# A minibinder interface on a cyclovirus Rep domain

The target is the endonuclease domain of the replication-associated protein (Rep) of Human associated cyclovirus 1, a CRESS-DNA virus. The site is a largely helical surface with adjoining loops, where hydrophobic and charged side chains lie close together.

Target sequence: NSTVRRFCFTWNNYTELNYALCQEFIKKYCKYGIVGKELAPTTNTPHLQGFCNLQKPMRFSTIKKRLDNGIHIEKSMGSDTQNQTYCSKSGEFFEAGDP

The starting design is a 90-residue minibinder that meets this site with its second and third helices.

Starting sequence: MARNLRPLSPREVRALERRFIREMRRAWRQKRRRYRRLLAAGRRREAAAYLHAVMRELAEAGARAVRENMPEQDREPVLSRLARFLMEVD

Structure prediction before any mutation:
């Protein structure tokens, strides 16, 4: 069960409480984080697109427990700025911390 | 309770927050028993699947309760509080 410090995630068919949960996670655990509301380009499925730069590494299983076991998580290779741009593209997003 | 479309007072918001947290905590306590039994039996995959289903159920119910009882402008503090609860269940 590997750990990660910087990751991206996608959460399909979210509720407003799921969005609030991402915001609370970012505020509590991240040096920098952002989560945006988006629609999938081909299916129009609502999803959250997020990026977290954690204060301390966290196991993938722990991230899923605190957010949702069904989210798609990947270790991030992009800069904080690249992820900021990517996750804010819809104009409706939450971010906190210093990139 | 679709009684009004007007903003809620701070007192009304706090009352709904307390009610929704109480309801969510009660629902979790009922589900937690089965989750704990599965863990104690060493059935870790089943426990994880059960917890996932419960968390989705609680989040959907909480979001619905907020949506049905509160105008959009008053929802954020209650959503934040419920989110903190969900993030920390064990």
């Amino acid at each position: 069960n590997s750990t990660v410090r910087r990751f991206c995630f996608t959460w399909n068919n979210y509720t407003e409480l799921n969005y609030a949960l991402c915001q609370e996670f970012i505020k509590k655990y991240c040096k920098y984080g952002i989560v945006g509301k988006e629609l999938a380009p081909t299916t129009n499925t609502p999803h959250l697109q997020g990026f977290c730069n954690l204060q301390k590494p966290m196991r993938f299983s722990t991230i899923k427990k605190r957010l949702d076991n069904g989210i798609h998580i990947e270790k991030s290779m992009g800069s904080d700025t690249q992820n900021q741009t990517y996750c804010s593209k819809s104009g409706e997003f939450f971010e906190a911390g210093d990139p | 309770m679709a009684r009004n479309l007007r903003p809620l007072s701070p007192r009304e918001v706090r009352a709904l927050e307390r009610r929704f947290i109480r309801e969510m905590r009660r629902a979790w306590r009922q589900k937690r028993r089965r989750y704990r039994r599965l863990l104690a039996a060493g059935r870790r995959r089943e426990a994880a699947a059960y917890l996932h289903a419960v968390m989705r159920e609680l989040a959907e119910a909480g979001a619905r309760a907020v949506r049905e009882n509160m105008p959009e402008q008053d929802r954020e503090p209650v959503l934040s509080r419920l989110a903190r609860f969900l993030m920390e269940v064990d």

All structures here are computed, so every binding effect is a prediction rather than a measurement. Each design is made from, and compared with, the current lead, which is initially the starting design.

## Helix 3 and the loop contact of helix 2

The first design carries Arg84Lys + Met87Asp in helix 3. Arg84 rests against target Glu24, and Met87 against target Leu21, Glu24, Phe25 and Tyr29. Predicted binding is greatly weakened relative to the current lead. The binder adopts another pose, with Lys84 hydrogen-bonded to the backbone of target Lys65 and Asp87 near the like-charged target Asp68. A carboxylate probably suits methionine's largely hydrophobic patch poorly, although the edits are not tested separately.

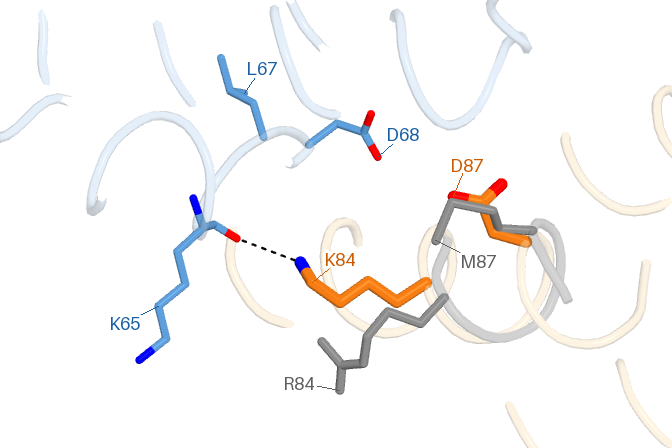
Met87Asp + Arg84Lys near target Lys65, Leu67 and Asp68, with the old binder overlaid on the new pose (old side chains gray, new orange, target residues blue). These views use one predicted model apiece and draw its polar contacts as dashes; only those that persist from model to model count as bonds in the text.

His52Ser + Leu79Ala shortens a helix 2 residue touching target Asn69 and a helix 3 residue touching target Glu16 and Leu17. The binder is predicted to hold on far more loosely than the current lead. Both new side chains only graze the target, and the salt bridge from binder Glu88 to target Lys28 disappears. New contacts with target Glu24 and Arg66 apparently cannot offset these losses.

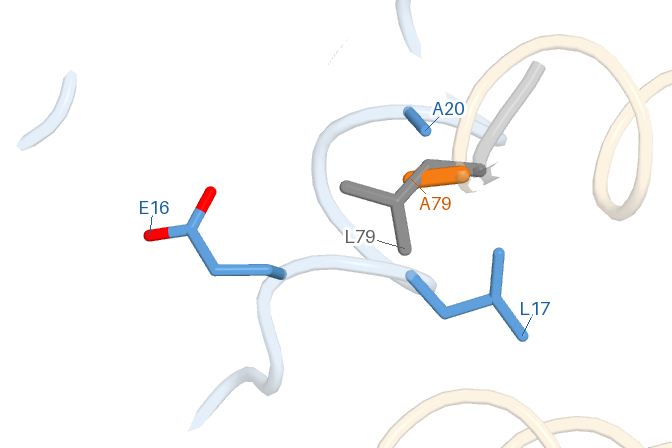
Leu79Ala beside target Glu16, Leu17 and Ala20.

Ser80Trp + Met87His + Glu88Gln replaces the serine hydrogen-bonded to target Glu24, the methionine on the hydrophobic patch and the glutamate paired with target Lys28. The computed effect is strongly unfavorable. In an altered pose, Trp80 meets target Leu21 and the Lys65 backbone, while His87 and Gln88 find no lasting partner. Removing several anchors together may undo the original arrangement.

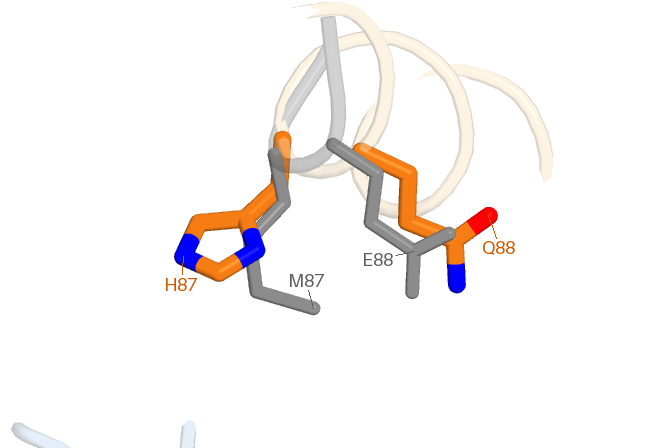
Met87His + Glu88Gln, with the old binder overlaid on the new pose.

His52Gln changes only the residue lying against target Asn69. Predicted binding is slightly weakened. Glutamine keeps that contact, while binder Met87 loses touch with target Tyr29. The local contacts do not explain the difference.

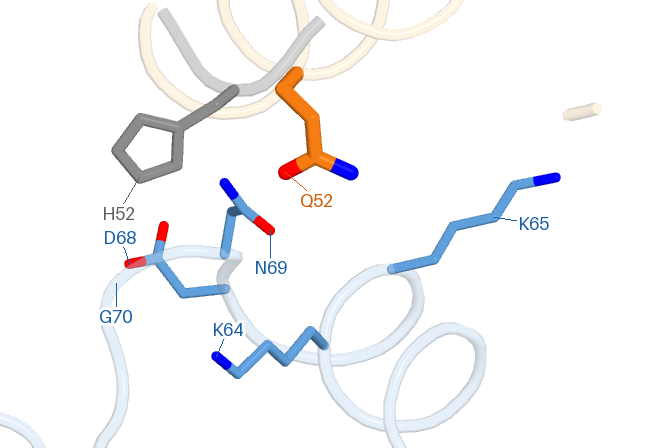
His52Gln near target Lys64, Lys65, Asp68, Asn69 and Gly70.

His52Glu + Ala83Gln alters the same histidine and an alanine that sits against target Ala20 and Leu21. The binder is expected to hold on much more loosely than the current lead. No reliable pose emerges. Glutamate might repel target Asp68, and glutamine might not fit alanine's space.

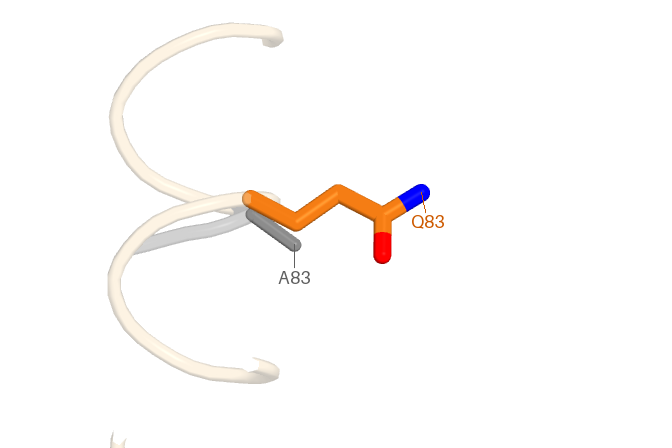
Ala83Gln, with the old binder overlaid on the new pose.

## Along the target helix from Glu16 to Glu24

Leu79Trp enlarges a side chain in contact with target Glu16 and Leu17. The predicted effect is unfavorable. Tryptophan keeps the same partners, but binder Leu82 comes away from target Leu17, suggesting that the ring disturbs neighboring packing.

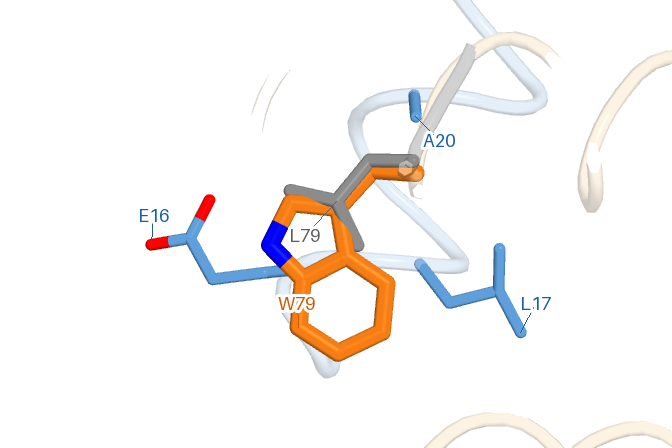
Leu79Trp beside target Glu16, Leu17 and Ala20.

Ala63Ser + Ser80Tyr changes the helix 2 alanine against target Thr15 and the serine bonded to target Glu24. Modeled binding is weakened. Ser63 hydrogen-bonds to target Thr15 and the Leu17 backbone, while Tyr80 lies along target Ala20, Gln23 and Glu24 and bonds to Gln23. Binder His52 also gains loop contacts. Losing the Glu24 hydrogen bond and the contact between binder Met87 and target Tyr29 may outweigh these additions.

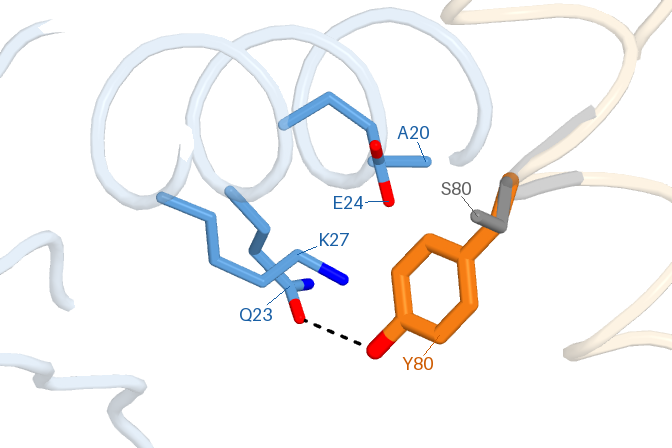
Ser80Tyr beside target Ala20, Gln23, Glu24 and Lys27.

Leu79Lys + Leu86Trp replaces helix 3 leucines that both touch target Leu17. The predicted hold is far looser than that of the current lead. The binder cannot be placed with confidence, so it is only a conjecture that charge and bulk disrupt the nonpolar packing around Leu17.

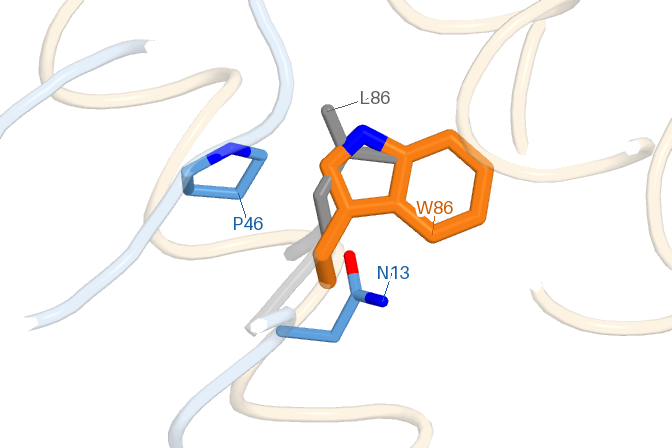
Leu86Trp near target Asn13 and Pro46, with the old binder overlaid on the new pose.

Arg84His replaces the arginine lying against target Glu24. The computed effect is unfavorable. Histidine scarcely reaches Glu24, and binder Met87 loses target Tyr29, although helix 2 gains contacts with target Lys65 and Leu17. A long, positive side chain plausibly suits this acidic neighbor better. The starting design remains the current lead.

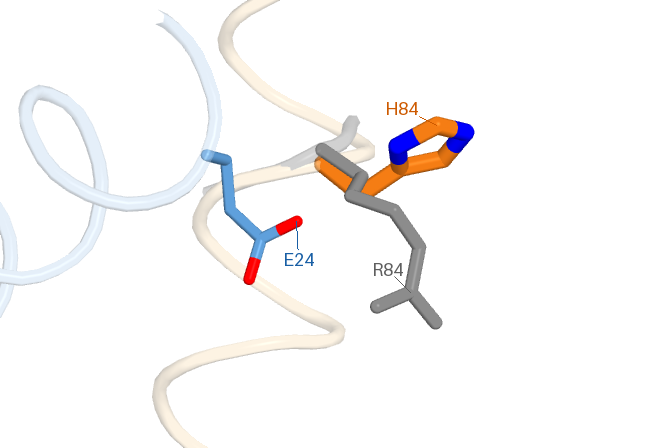
Arg84His beside target Glu24.

## The Asn69 loop and the patch around Leu21

His52Thr puts a smaller polar residue in place of the histidine touching target Asn69. Predicted binding is slightly improved, and this design becomes the current lead. Threonine keeps the same partner, so the contacts leave the gain unexplained.

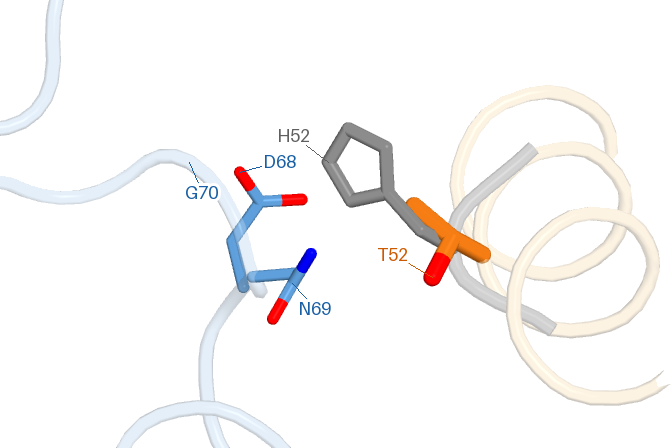
His52Thr near target Asp68, Asn69 and Gly70.

Thr52Gln + Met87Leu + Glu88Asp edits the threonine against target Asn69, the methionine on the hydrophobic patch and a glutamate that now only brushes target Lys28. The binder is predicted to hold on slightly more tightly, and all three edits are carried forward. Gln52 hydrogen-bonds to the backbones of target Lys65 and Asn69, Leu87 keeps methionine's partners and adds target Arg66, and Asp88 forms a salt bridge with target Lys28. Any of these could help. Since His52Gln alone is slightly unfavorable in the models, glutamine's value may depend on its companions.

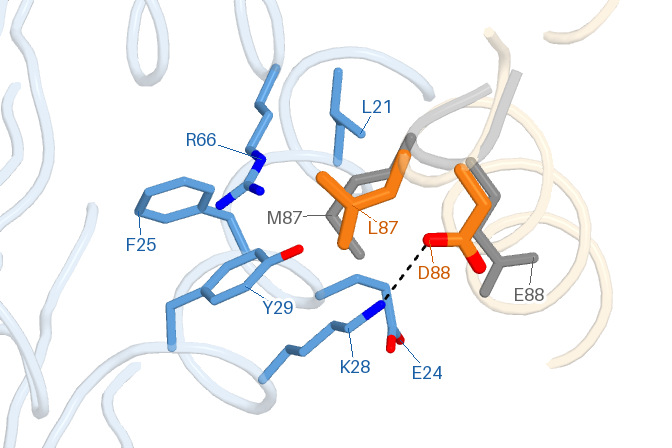
Met87Leu + Glu88Asp beside target Leu21, Glu24, Phe25, Lys28, Tyr29 and Arg66.

Gln52Arg + Ala59Leu + Leu82Phe replaces that backbone-bonding glutamine and enlarges residues of helices 2 and 3 that touch target Leu17. The predicted effect is unfavorable. Leu59 reaches target Leu21 and binder Arg84 pairs with target Glu24, but Arg52 lacks the backbone hydrogen bonds. Binder Leu86 also leaves target Leu17, and binder Leu87 leaves target Lys28 and Tyr29. The added bulk may lift the end of helix 3.

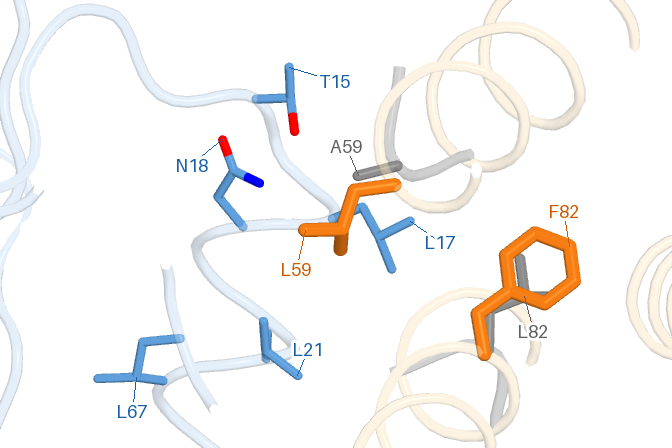
Ala59Leu + Leu82Phe near target Thr15, Leu17, Asn18, Leu21 and Leu67.

## The rim and its neighboring contacts

Ala48Glu + Pro71Ser changes a helix 2 residue and a loop residue, neither in steady contact with the target. Predicted binding is slightly improved, making this the current lead. The new residues also make no lasting contact, so the interface offers no direct explanation.

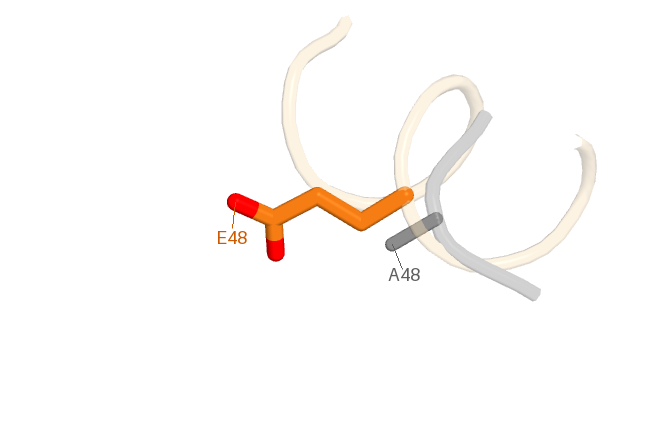
Ala48Glu on the binder.

Leu87Val + Asp90Glu shortens the leucine on the hydrophobic patch and lengthens the terminal residue, which has no regular partner. The binder is expected to hold on about as tightly as the current lead, and the edits are not kept. Val87 retains target Leu21, Glu24 and Phe25 but loses Lys28 and Tyr29, while Glu90 grazes target Arg66. The retained packing may suffice, or a new salt bridge from binder Glu48 to target Lys65 may compensate.

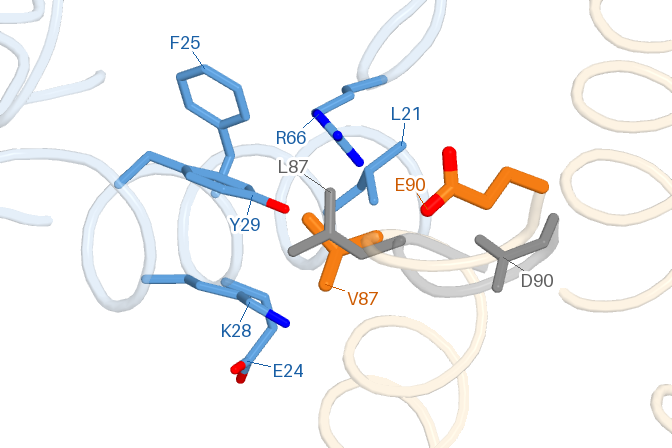
Leu87Val + Asp90Glu near target Leu21, Glu24, Phe25, Lys28, Tyr29 and Arg66.

Ala83Met + Leu86Tyr enlarges the alanine against target Ala20, Leu21 and Glu24 and the leucine against target Leu17. The computed effect is strongly unfavorable. No dependable pose results. Crowding between the helices is plausible, and would fit the earlier designs that enlarge either position.

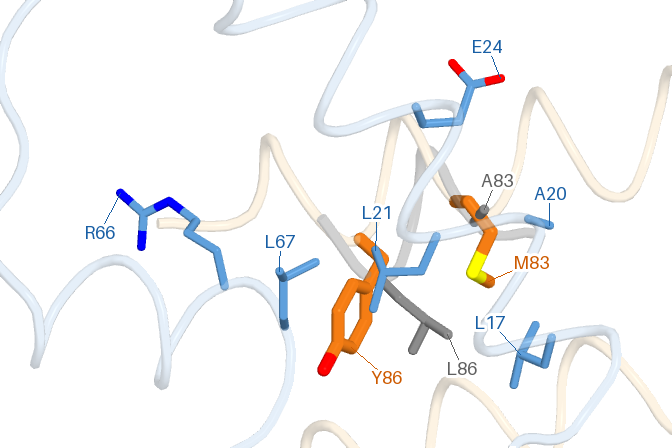
Ala83Met + Leu86Tyr near target Leu17, Ala20, Leu21 and Glu24.

Met55Lys + Ala63Tyr changes, in helix 2, a methionine without a steady partner and the alanine touching target Thr15. Predicted binding is slightly improved, and both edits are kept. Lys55 hydrogen-bonds to the backbone of target Lys65, and Tyr63 spreads over target Thr15, Glu16 and Leu17, although binder Leu82 loses its contact with Leu17. Either the new bond or the broader aromatic packing could account for the gain.

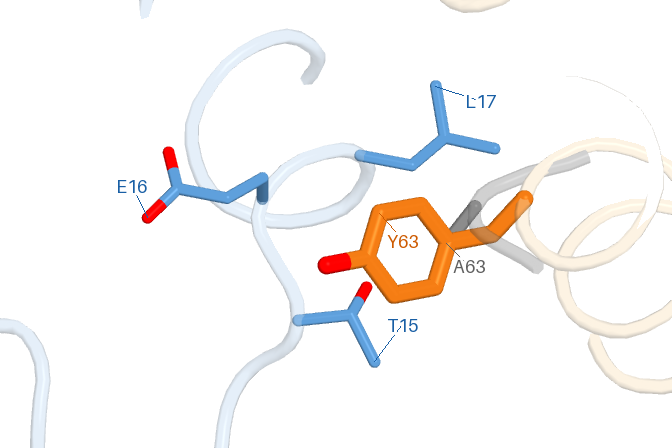
Ala63Tyr beside target Thr15, Glu16 and Leu17.

## The interface as a whole

This last design is the best overall, carrying Ala48Glu + His52Gln + Met55Lys + Ala63Tyr + Pro71Ser + Met87Leu + Glu88Asp. Its small steps add up to a large predicted improvement over the start, with a confidently modeled interface.

Final sequence: MARNLRPLSPREVRALERRFIREMRRAWRQKRRRYRRLLAAGRRREAEAYLQAVKRELAEAGYRAVRENMSEQDREPVLSRLARFLLDVD

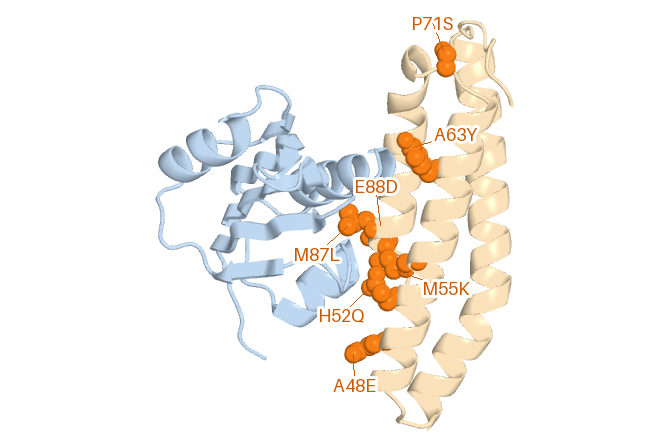
The final complex, with the target pale blue, the binder pale orange and side chains that differ from the start as orange spheres.

The predictions favor a close-fitting, aliphatic face on helix 3: leucines at 79 and 86 against target Leu17, alanine at 83 against target Ala20 and Leu21, and a nonpolar residue such as leucine at 87 over target Leu21 and Phe25. Beside this face, they favor Ser80 and Arg84 toward target Glu24 and an acidic residue at 88 toward target Lys28.

On helix 2, the favored design sets Leu51 and Lys55 against target Lys65, an uncharged polar residue at 52 against target Asn69, Arg56 in a salt bridge with target Asp68, and Tyr63 over target Thr15 to Leu17.

The predictions disfavor tryptophan at 79 and histidine at 84. On the less direct evidence of combined edits, they also disfavor a small or charged residue at 79, aromatic residues at 80 or 86, added bulk at 83, charge at 52 and polar residues at 87.